User: The target is the DUF1093 domain-containing protein from Pediococcus acidilactici: MGKKGLLLALISVLLLTFWKYYDDNYRYDTAYAVVKENPKAKRHIWRDEKNHQEVSYTFKYKFHFVLNNGEERDINYYLVKDKPVPLKMGKIVKAGINKEYVISKLQGVAGGHLPDNVKQKLE

The starting minibinder has 68 residues: LKEEILKAVDEFEEFFIKLTIDNFFGGVDDDPKAYQLQGLILLKKHRKFFKSIRKFVKETFKIIDSLN

In silico complex, binder last:
Amino acid sequence: MGKKGLLLALISVLLLTFWKYYDDNYRYDTAYAVVKENPKAKRHIWRDEKNHQEVSYTFKYKFHFVLNNGEERDINYYLVKDKPVPLKMGKIVKAGINKEYVISKLQGVAGGHLPDNVKQKLE
Amino acid sequence: LKEEILKAVDEFEEFFIKLTIDNFFGGVDDDPKAYQLQGLILLKKHRKFFKSIRKFVKETFKIIDSLN
């Protein structure tokens, strides 16, 4: 295999690798869940670059997501905030998910904007 | 040409870092300071991944440069 052949192979491998890396980490399905947990905040104390004490709070959720096609997945979600205020019980959220985690921000959704097959499963 | 490929790899790394920041940080539950912990995990993952890619590119060019 000559120099040109190796160079083309390198470029091809890089392009395929980046496409797979993108698909593995950012391809998502739209899904909906209801906040059914009120977890205790796990408090963390840390110091910023100016040595000021900072406090953050972690909330662990296990969401039961319903996808647009009716498929259901349980996904762990770790919310970090600077105040000990969890998500509101009963809130309906929309997000992009993959098989392992939530890829997007949680968006509040009114019940009337749910797909019919999703609405039945969330109730 | 090696330098051009490595620069392109750096640009892809910047792209994935920006995607992670845009998707996992800020604006959660109407709180601009809230974020998902997975975002930090992904930033570390991107750093390790692109370090490996740069190593792979450099090793491949050692082979290319050894051909007459």

Where do they meet?

Expert: The binder's two helices lie against a largely hydrophobic helical stretch of the target, from K3 to Y26. The binder's connecting loop reaches the target's Y77 to K81 strand and Y101 to K105 loop. Every structure and binding outcome here is computed, not measured.

User: Call the best design so far the template. What do the swaps D22Q and D29E do to it?

Expert: Binder D22, in helix 1, grazes target K105, while loop residue D29 touches target L87 and forms salt bridges with K81 and K91. Predicted binding is unchanged, so the template stays. Q22 remains peripheral, and E29 keeps only the K91 bridge. Binder D31 picks up target K81, perhaps compensating.

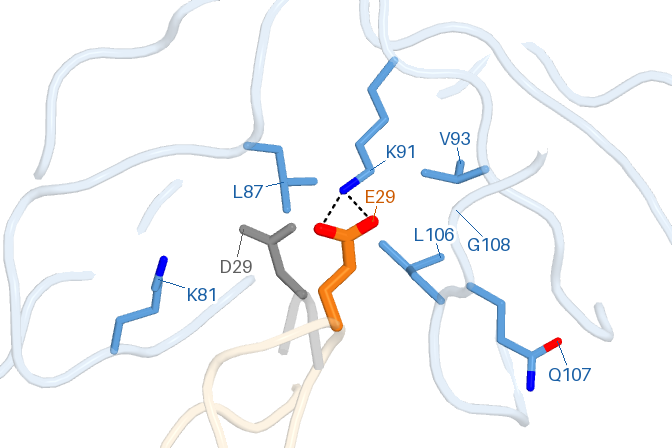
D29E near target K81, L87 and K91, with the old side chain gray, the new orange and target residues blue. These views use one predicted model apiece and draw its polar contacts as dashes; some don't hold up in repeat predictions, and the text doesn't count them.

User: What about G27Y with L67F?

Expert: Binder loop residue G27 skims target K105, and L67, near the binder's end, rests against target K3. The pair leaves predicted binding about the same. Y27 gains nothing and F67 adds target G2, suggesting that rings have little to grip here.

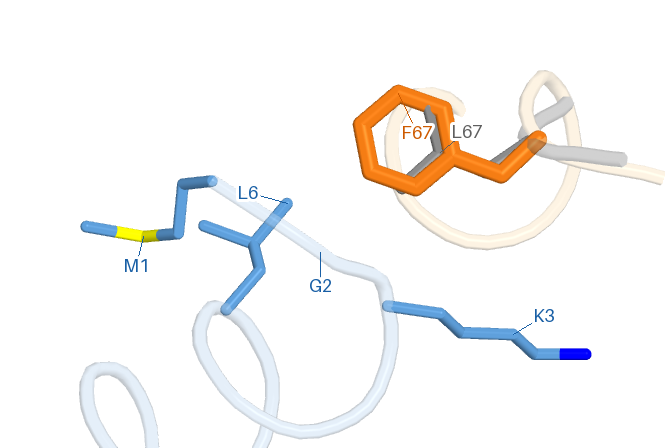
L67F beside target M1, G2, K3 and L6.

User: And F25W?

Expert: F25, in the binder's loop, hardly reaches target K105. The variant is no more likely to bind, by the model. Tryptophan stays equally marginal, with contacts elsewhere both gained and lost.

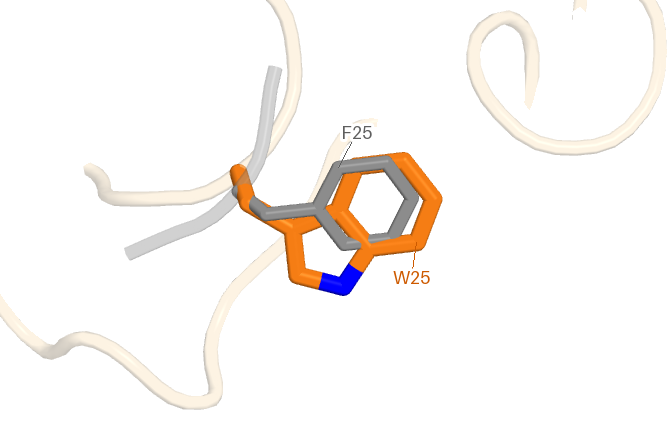
F25W, with no target residue near enough to draw.

User: How does L37I fare?

Expert: L37 starts binder helix 2, touching target Y78 and V80 and bonding backbone to backbone with Y78. Predicted binding holds steady. Isoleucine preserves all of this, probably because it is similarly sized and hydrophobic.

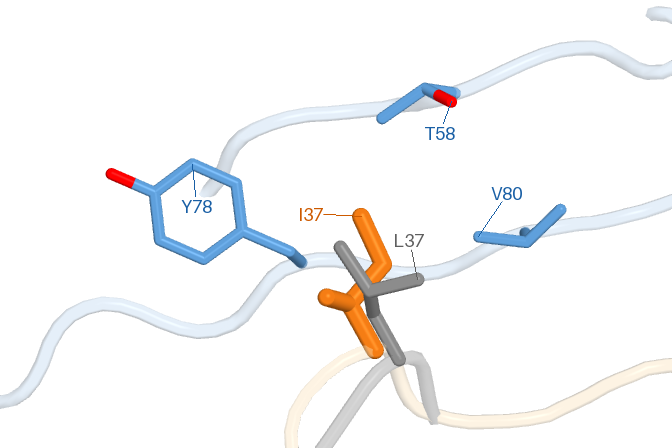
L37I with target T58, Y78 and V80.

User: What happens with H46D?

Expert: H46, in binder helix 2, lies against target Y21 and Y26 and hydrogen-bonds to both. Predicted binding is stronger, and this becomes the template. D46 keeps both bonds and adds one from its backbone to Y21. Binder L42 shifts from target Y101 to N25 and Y26, and binder K45 settles against target Y21. A compact carboxylate may suit the tyrosine hydroxyls while letting its neighbors approach.

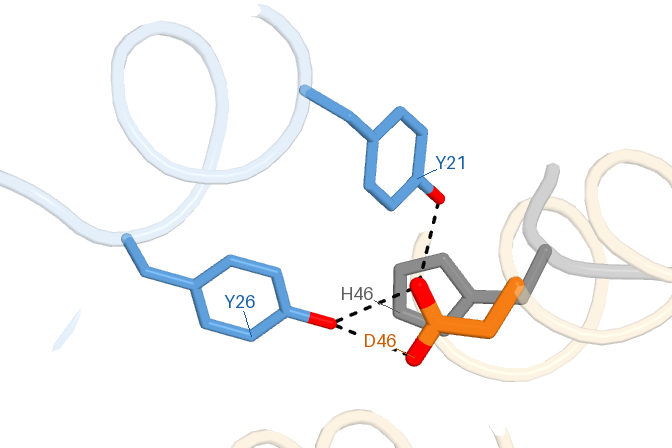
H46D with target Y21 and Y26.

User: And K45R, next door?

Expert: Binder K45 touches target Y21 and hydrogen-bonds to N25. This round leaves predicted binding unchanged. Arginine makes the same contacts, so either long, positive side chain seems to serve.

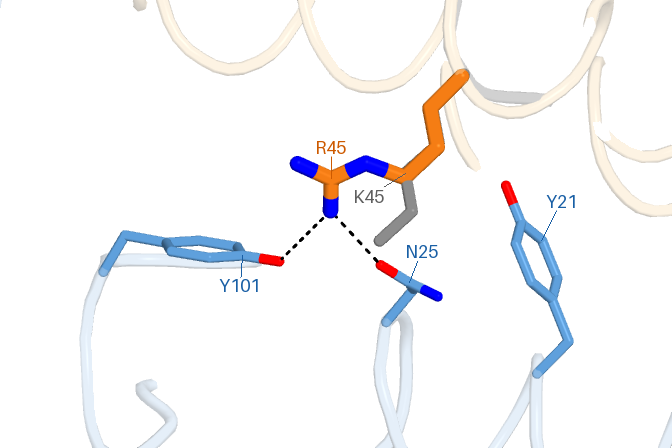
K45R near target Y21, N25 and Y101.

User: What about V9A with F49L?

Expert: V9, in binder helix 1, brushes target F18, while F49, in helix 2, covers target T17, F18 and Y21. There is no real change in predicted binding. A9 has no stable contact and L49 retains only Y21, so the ring appears dispensable.

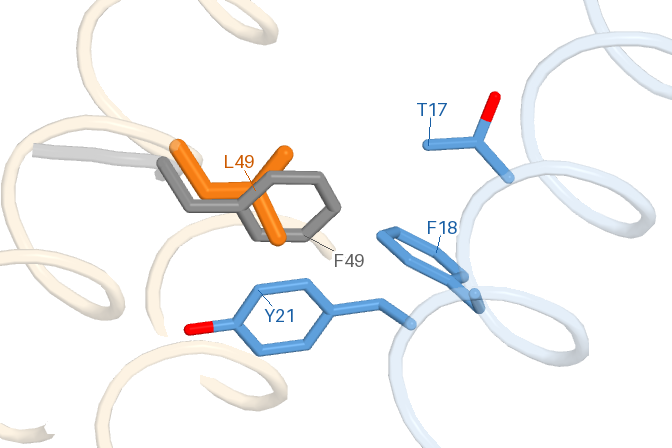
F49L beside target T17, F18 and Y21.

User: What does Y35F do?

Expert: Binder loop residue Y35 leans on target V80, and their backbones hydrogen-bond. Predicted binding stays level. Phenylalanine keeps both interactions, which apparently need no hydroxyl.

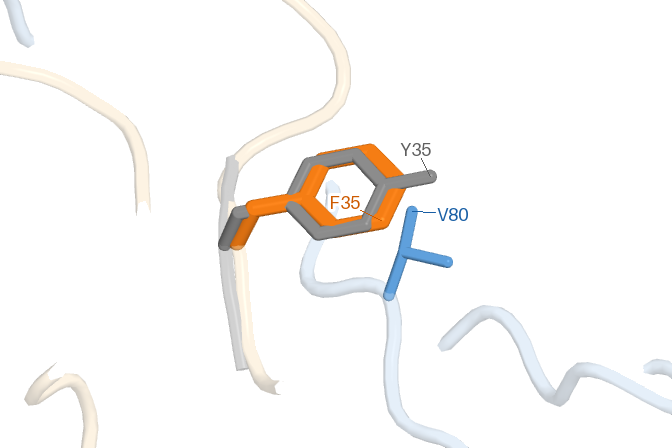
Y35F beside target V80.

User: And Q36F?

Expert: Binder loop residue Q36 touches target Y77 and V102 and hydrogen-bonds to the V102 backbone. The swap is predicted to destabilize the complex and is dropped. F36 additionally reaches target S104 and K105 but loses the bond, and binder L37 loses its packing against target V80. A bulky ring probably fits poorly where an amide met backbone.

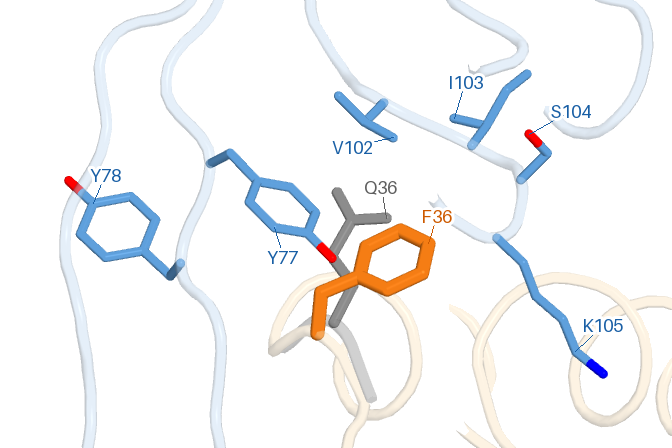
Q36F among target Y77, V102, S104 and K105.

User: How about V28E with A34S?

Expert: In the binder's loop, V28 contacts target L79 and L106, and A34 contacts target K81. Predicted binding is improved, and both swaps join the template. E28 lies along target L79 and K105 and hydrogen-bonds to Y77 and the L106 backbone. S34 makes only glancing contact, and binder Q36 lets go of target V102. Glutamate's new bonds could explain the gain, but neither swap is tested alone.

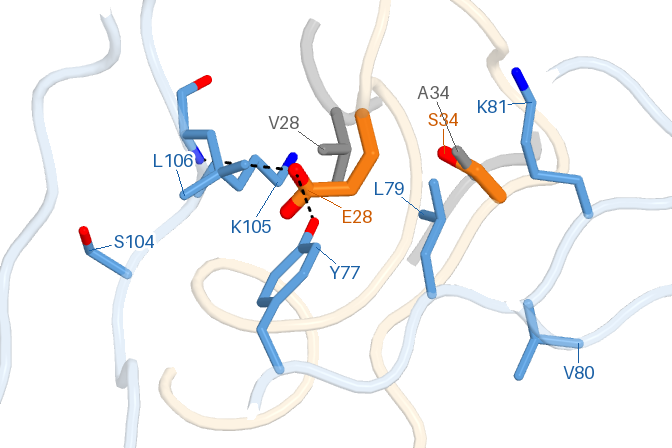
V28E and A34S with target Y77, L79, K81, K105 and L106.

User: What do F49Y and L67V do together?

Expert: Binder F49 sits against target T17, F18 and Y21, while L67 now only skims the target's N-terminus. Predicted binding is much the same. Y49 hydrogen-bonds to target T17, and V67 touches and bonds to target K3. These bonds may merely replace ones to water.

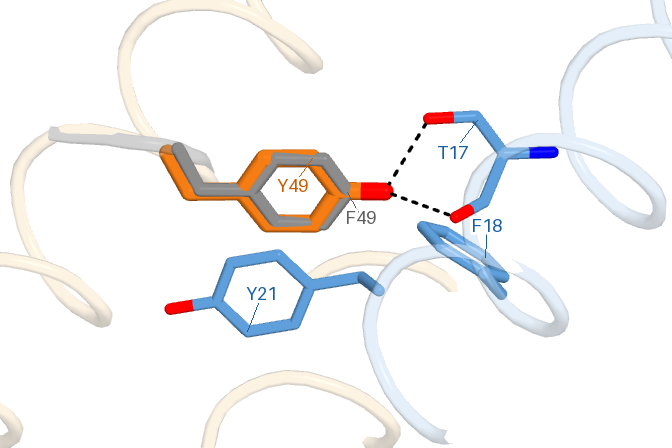
F49Y with target T17, F18 and Y21.

User: And F49Y with L19N?

Expert: Binder F49 starts from those same contacts, and L19, in helix 1, nestles against target Y22 and Y26. This variant is less likely to bind, by the model, so the template stays. N19 loses Y22, Y49 bonds to the target's T17 backbone, and binder I53 loses target L14. Since F49Y is tolerated in the previous round, removing the hydrophobic leucine is the likelier cause, though it is not isolated.

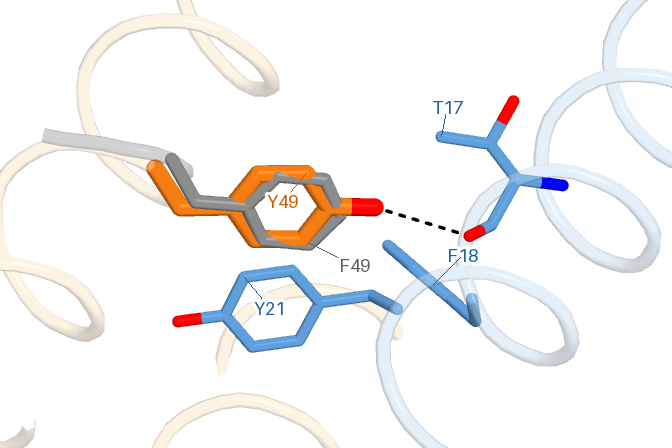
F49Y near target T17, F18 and Y21.

User: What about Q38S?

Expert: Q38, in binder helix 2, rests on target Y101. Predicted binding is weaker, and the swap is discarded. Serine still touches Y101, but binder N23 and F25 lose their backbone bonds to target K105. The longer glutamine may help hold the two loops together indirectly.

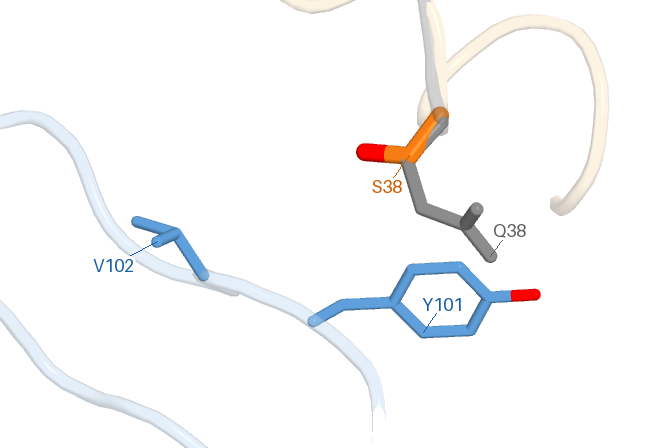
Q38S beside target Y101 and V102.

User: How does L42R fare?

Expert: L42, in binder helix 2, contacts target N25 and Y26. The complex is predicted to be about as stable as before. Arginine hydrogen-bonds to target Y21 and N25, but the Y26 contact and binder D46's backbone bond to Y21 disappear, plausibly an even trade.

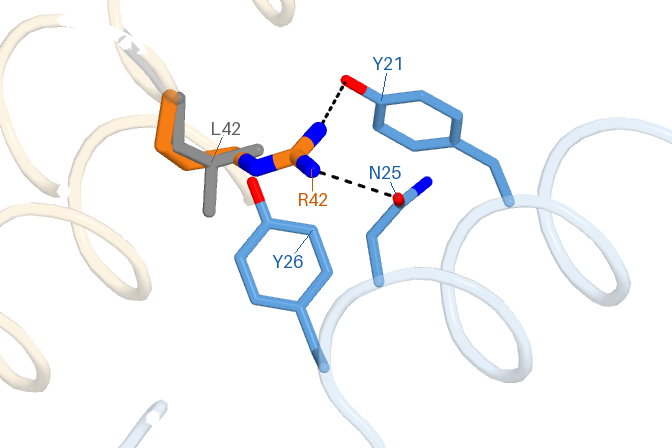
L42R with target Y21, N25 and Y26.

User: And F49I?

Expert: Binder F49 still spans target T17, F18 and Y21. Predicted binding is unchanged. Like leucine, isoleucine keeps only Y21, which again seems sufficient.

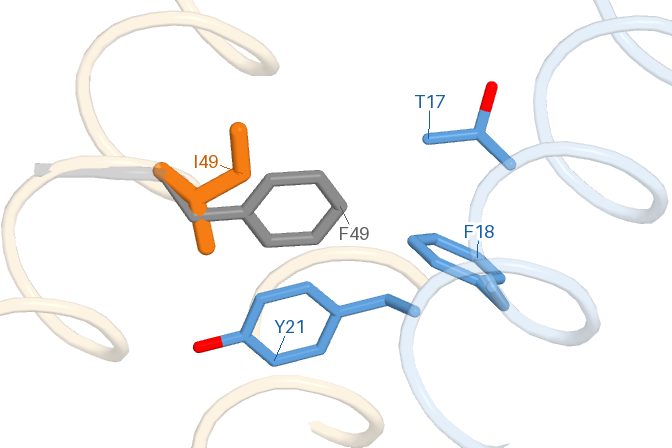
F49I beside target T17, F18 and Y21.

User: What does D29E do alone?

Expert: Binder D29 pairs with target K81 and K91 and touches L87. By the model, binding is about equally likely. E29 keeps K91 and L87, suggesting that the K81 bridge is optional.

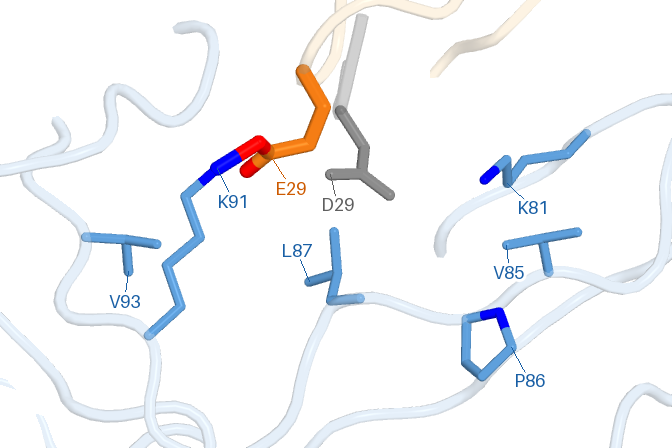
D29E near target K81, L87 and K91.

User: And L67A?

Expert: Binder L67 only brushes target M1, G2, K3 and L6. Trimming it leaves predicted binding where it is. Alanine still grazes K3 and L6, and there is probably little to lose.

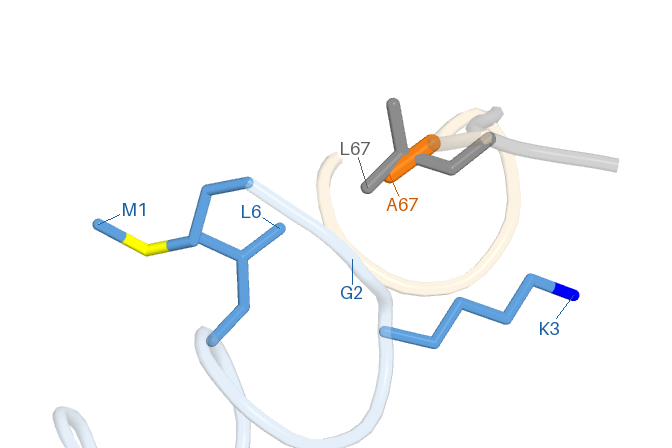
L67A with target M1, G2, K3 and L6.

User: What happens with Q36N?

Expert: Binder Q36 now touches target Y77 and hydrogen-bonds to the S104 backbone. The swap is predicted to stabilize the complex and enters the template. N36 keeps Y77 and bonds to the target's V102 backbone instead. Binder E28 settles against Y77 and binder G27 bonds to target Q107, although binder N23 loses bonds to target I103 and K105. The shorter amide may seat the loop better while offering a bond that phenylalanine cannot.

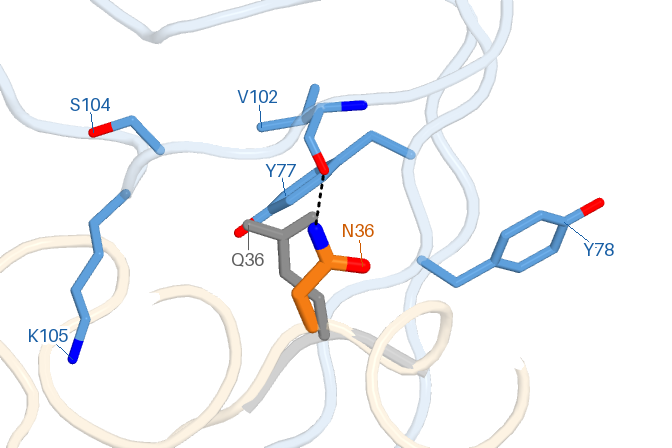
Q36N among target Y77, V102 and S104.

User: How about F12I?

Expert: F12, in binder helix 1, lies against target L15 and F18. Predicted binding is essentially unchanged, so the template stays. Isoleucine keeps only F18, apparently enough hydrophobic contact here.

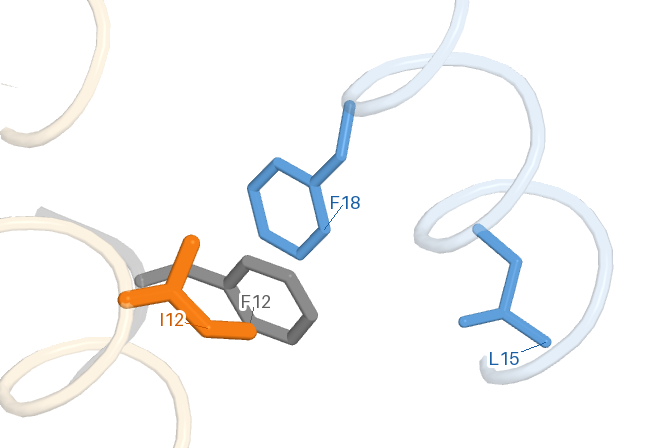
F12I beside target L15 and F18.

User: Which design is best overall?

Expert: The one carrying V28E, A34S, Q36N and H46D, whose predicted binding is far stronger than the starting design's, with a confidently modelled interface: LKEEILKAVDEFEEFFIKLTIDNFFGGEDDDPKSYNLQGLILLKKDRKFFKSIRKFVKETFKIIDSLN

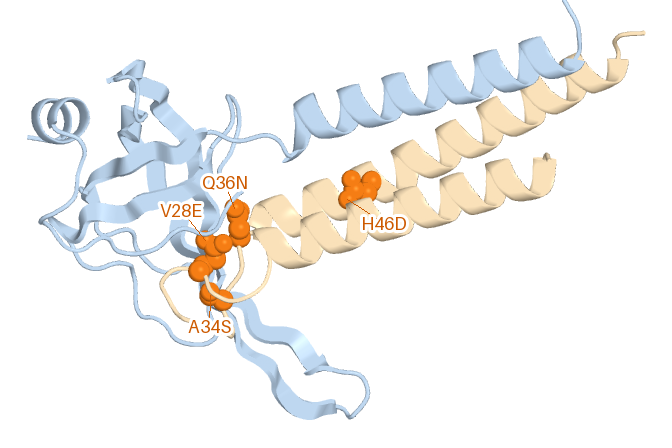
The final complex, with the target pale blue, the binder pale orange and the changed side chains as orange spheres.

User: What does this target want from a binder?

Expert: The predictions favor a hydrophobic face along the target's helix, combined with well-placed polar groups. Binder F16, L19, I53, F56, V57, F61 and I64 help form that face, though most are never varied. Binder positions 12 and 49 accept either aromatic or branched hydrophobic side chains.

Among the binder's polar positions, the predictions favor aspartate at 46 for target Y21 and Y26, asparagine at 36 for the target's V102 backbone, and glutamine at 38 against target Y101. They also favor glutamate at 28, reaching target Y77 and L106, together with serine at 34. Binder 35 and 37 pair with the target strand through their backbones and tolerate conservative swaps, and either acid at binder 29 serves target K91.

Extra bulk at binder 25, 27 or 67 brings no predicted gain. The predictions argue against a large ring at 36, serine at 38 and, less certainly, a polar residue at 19.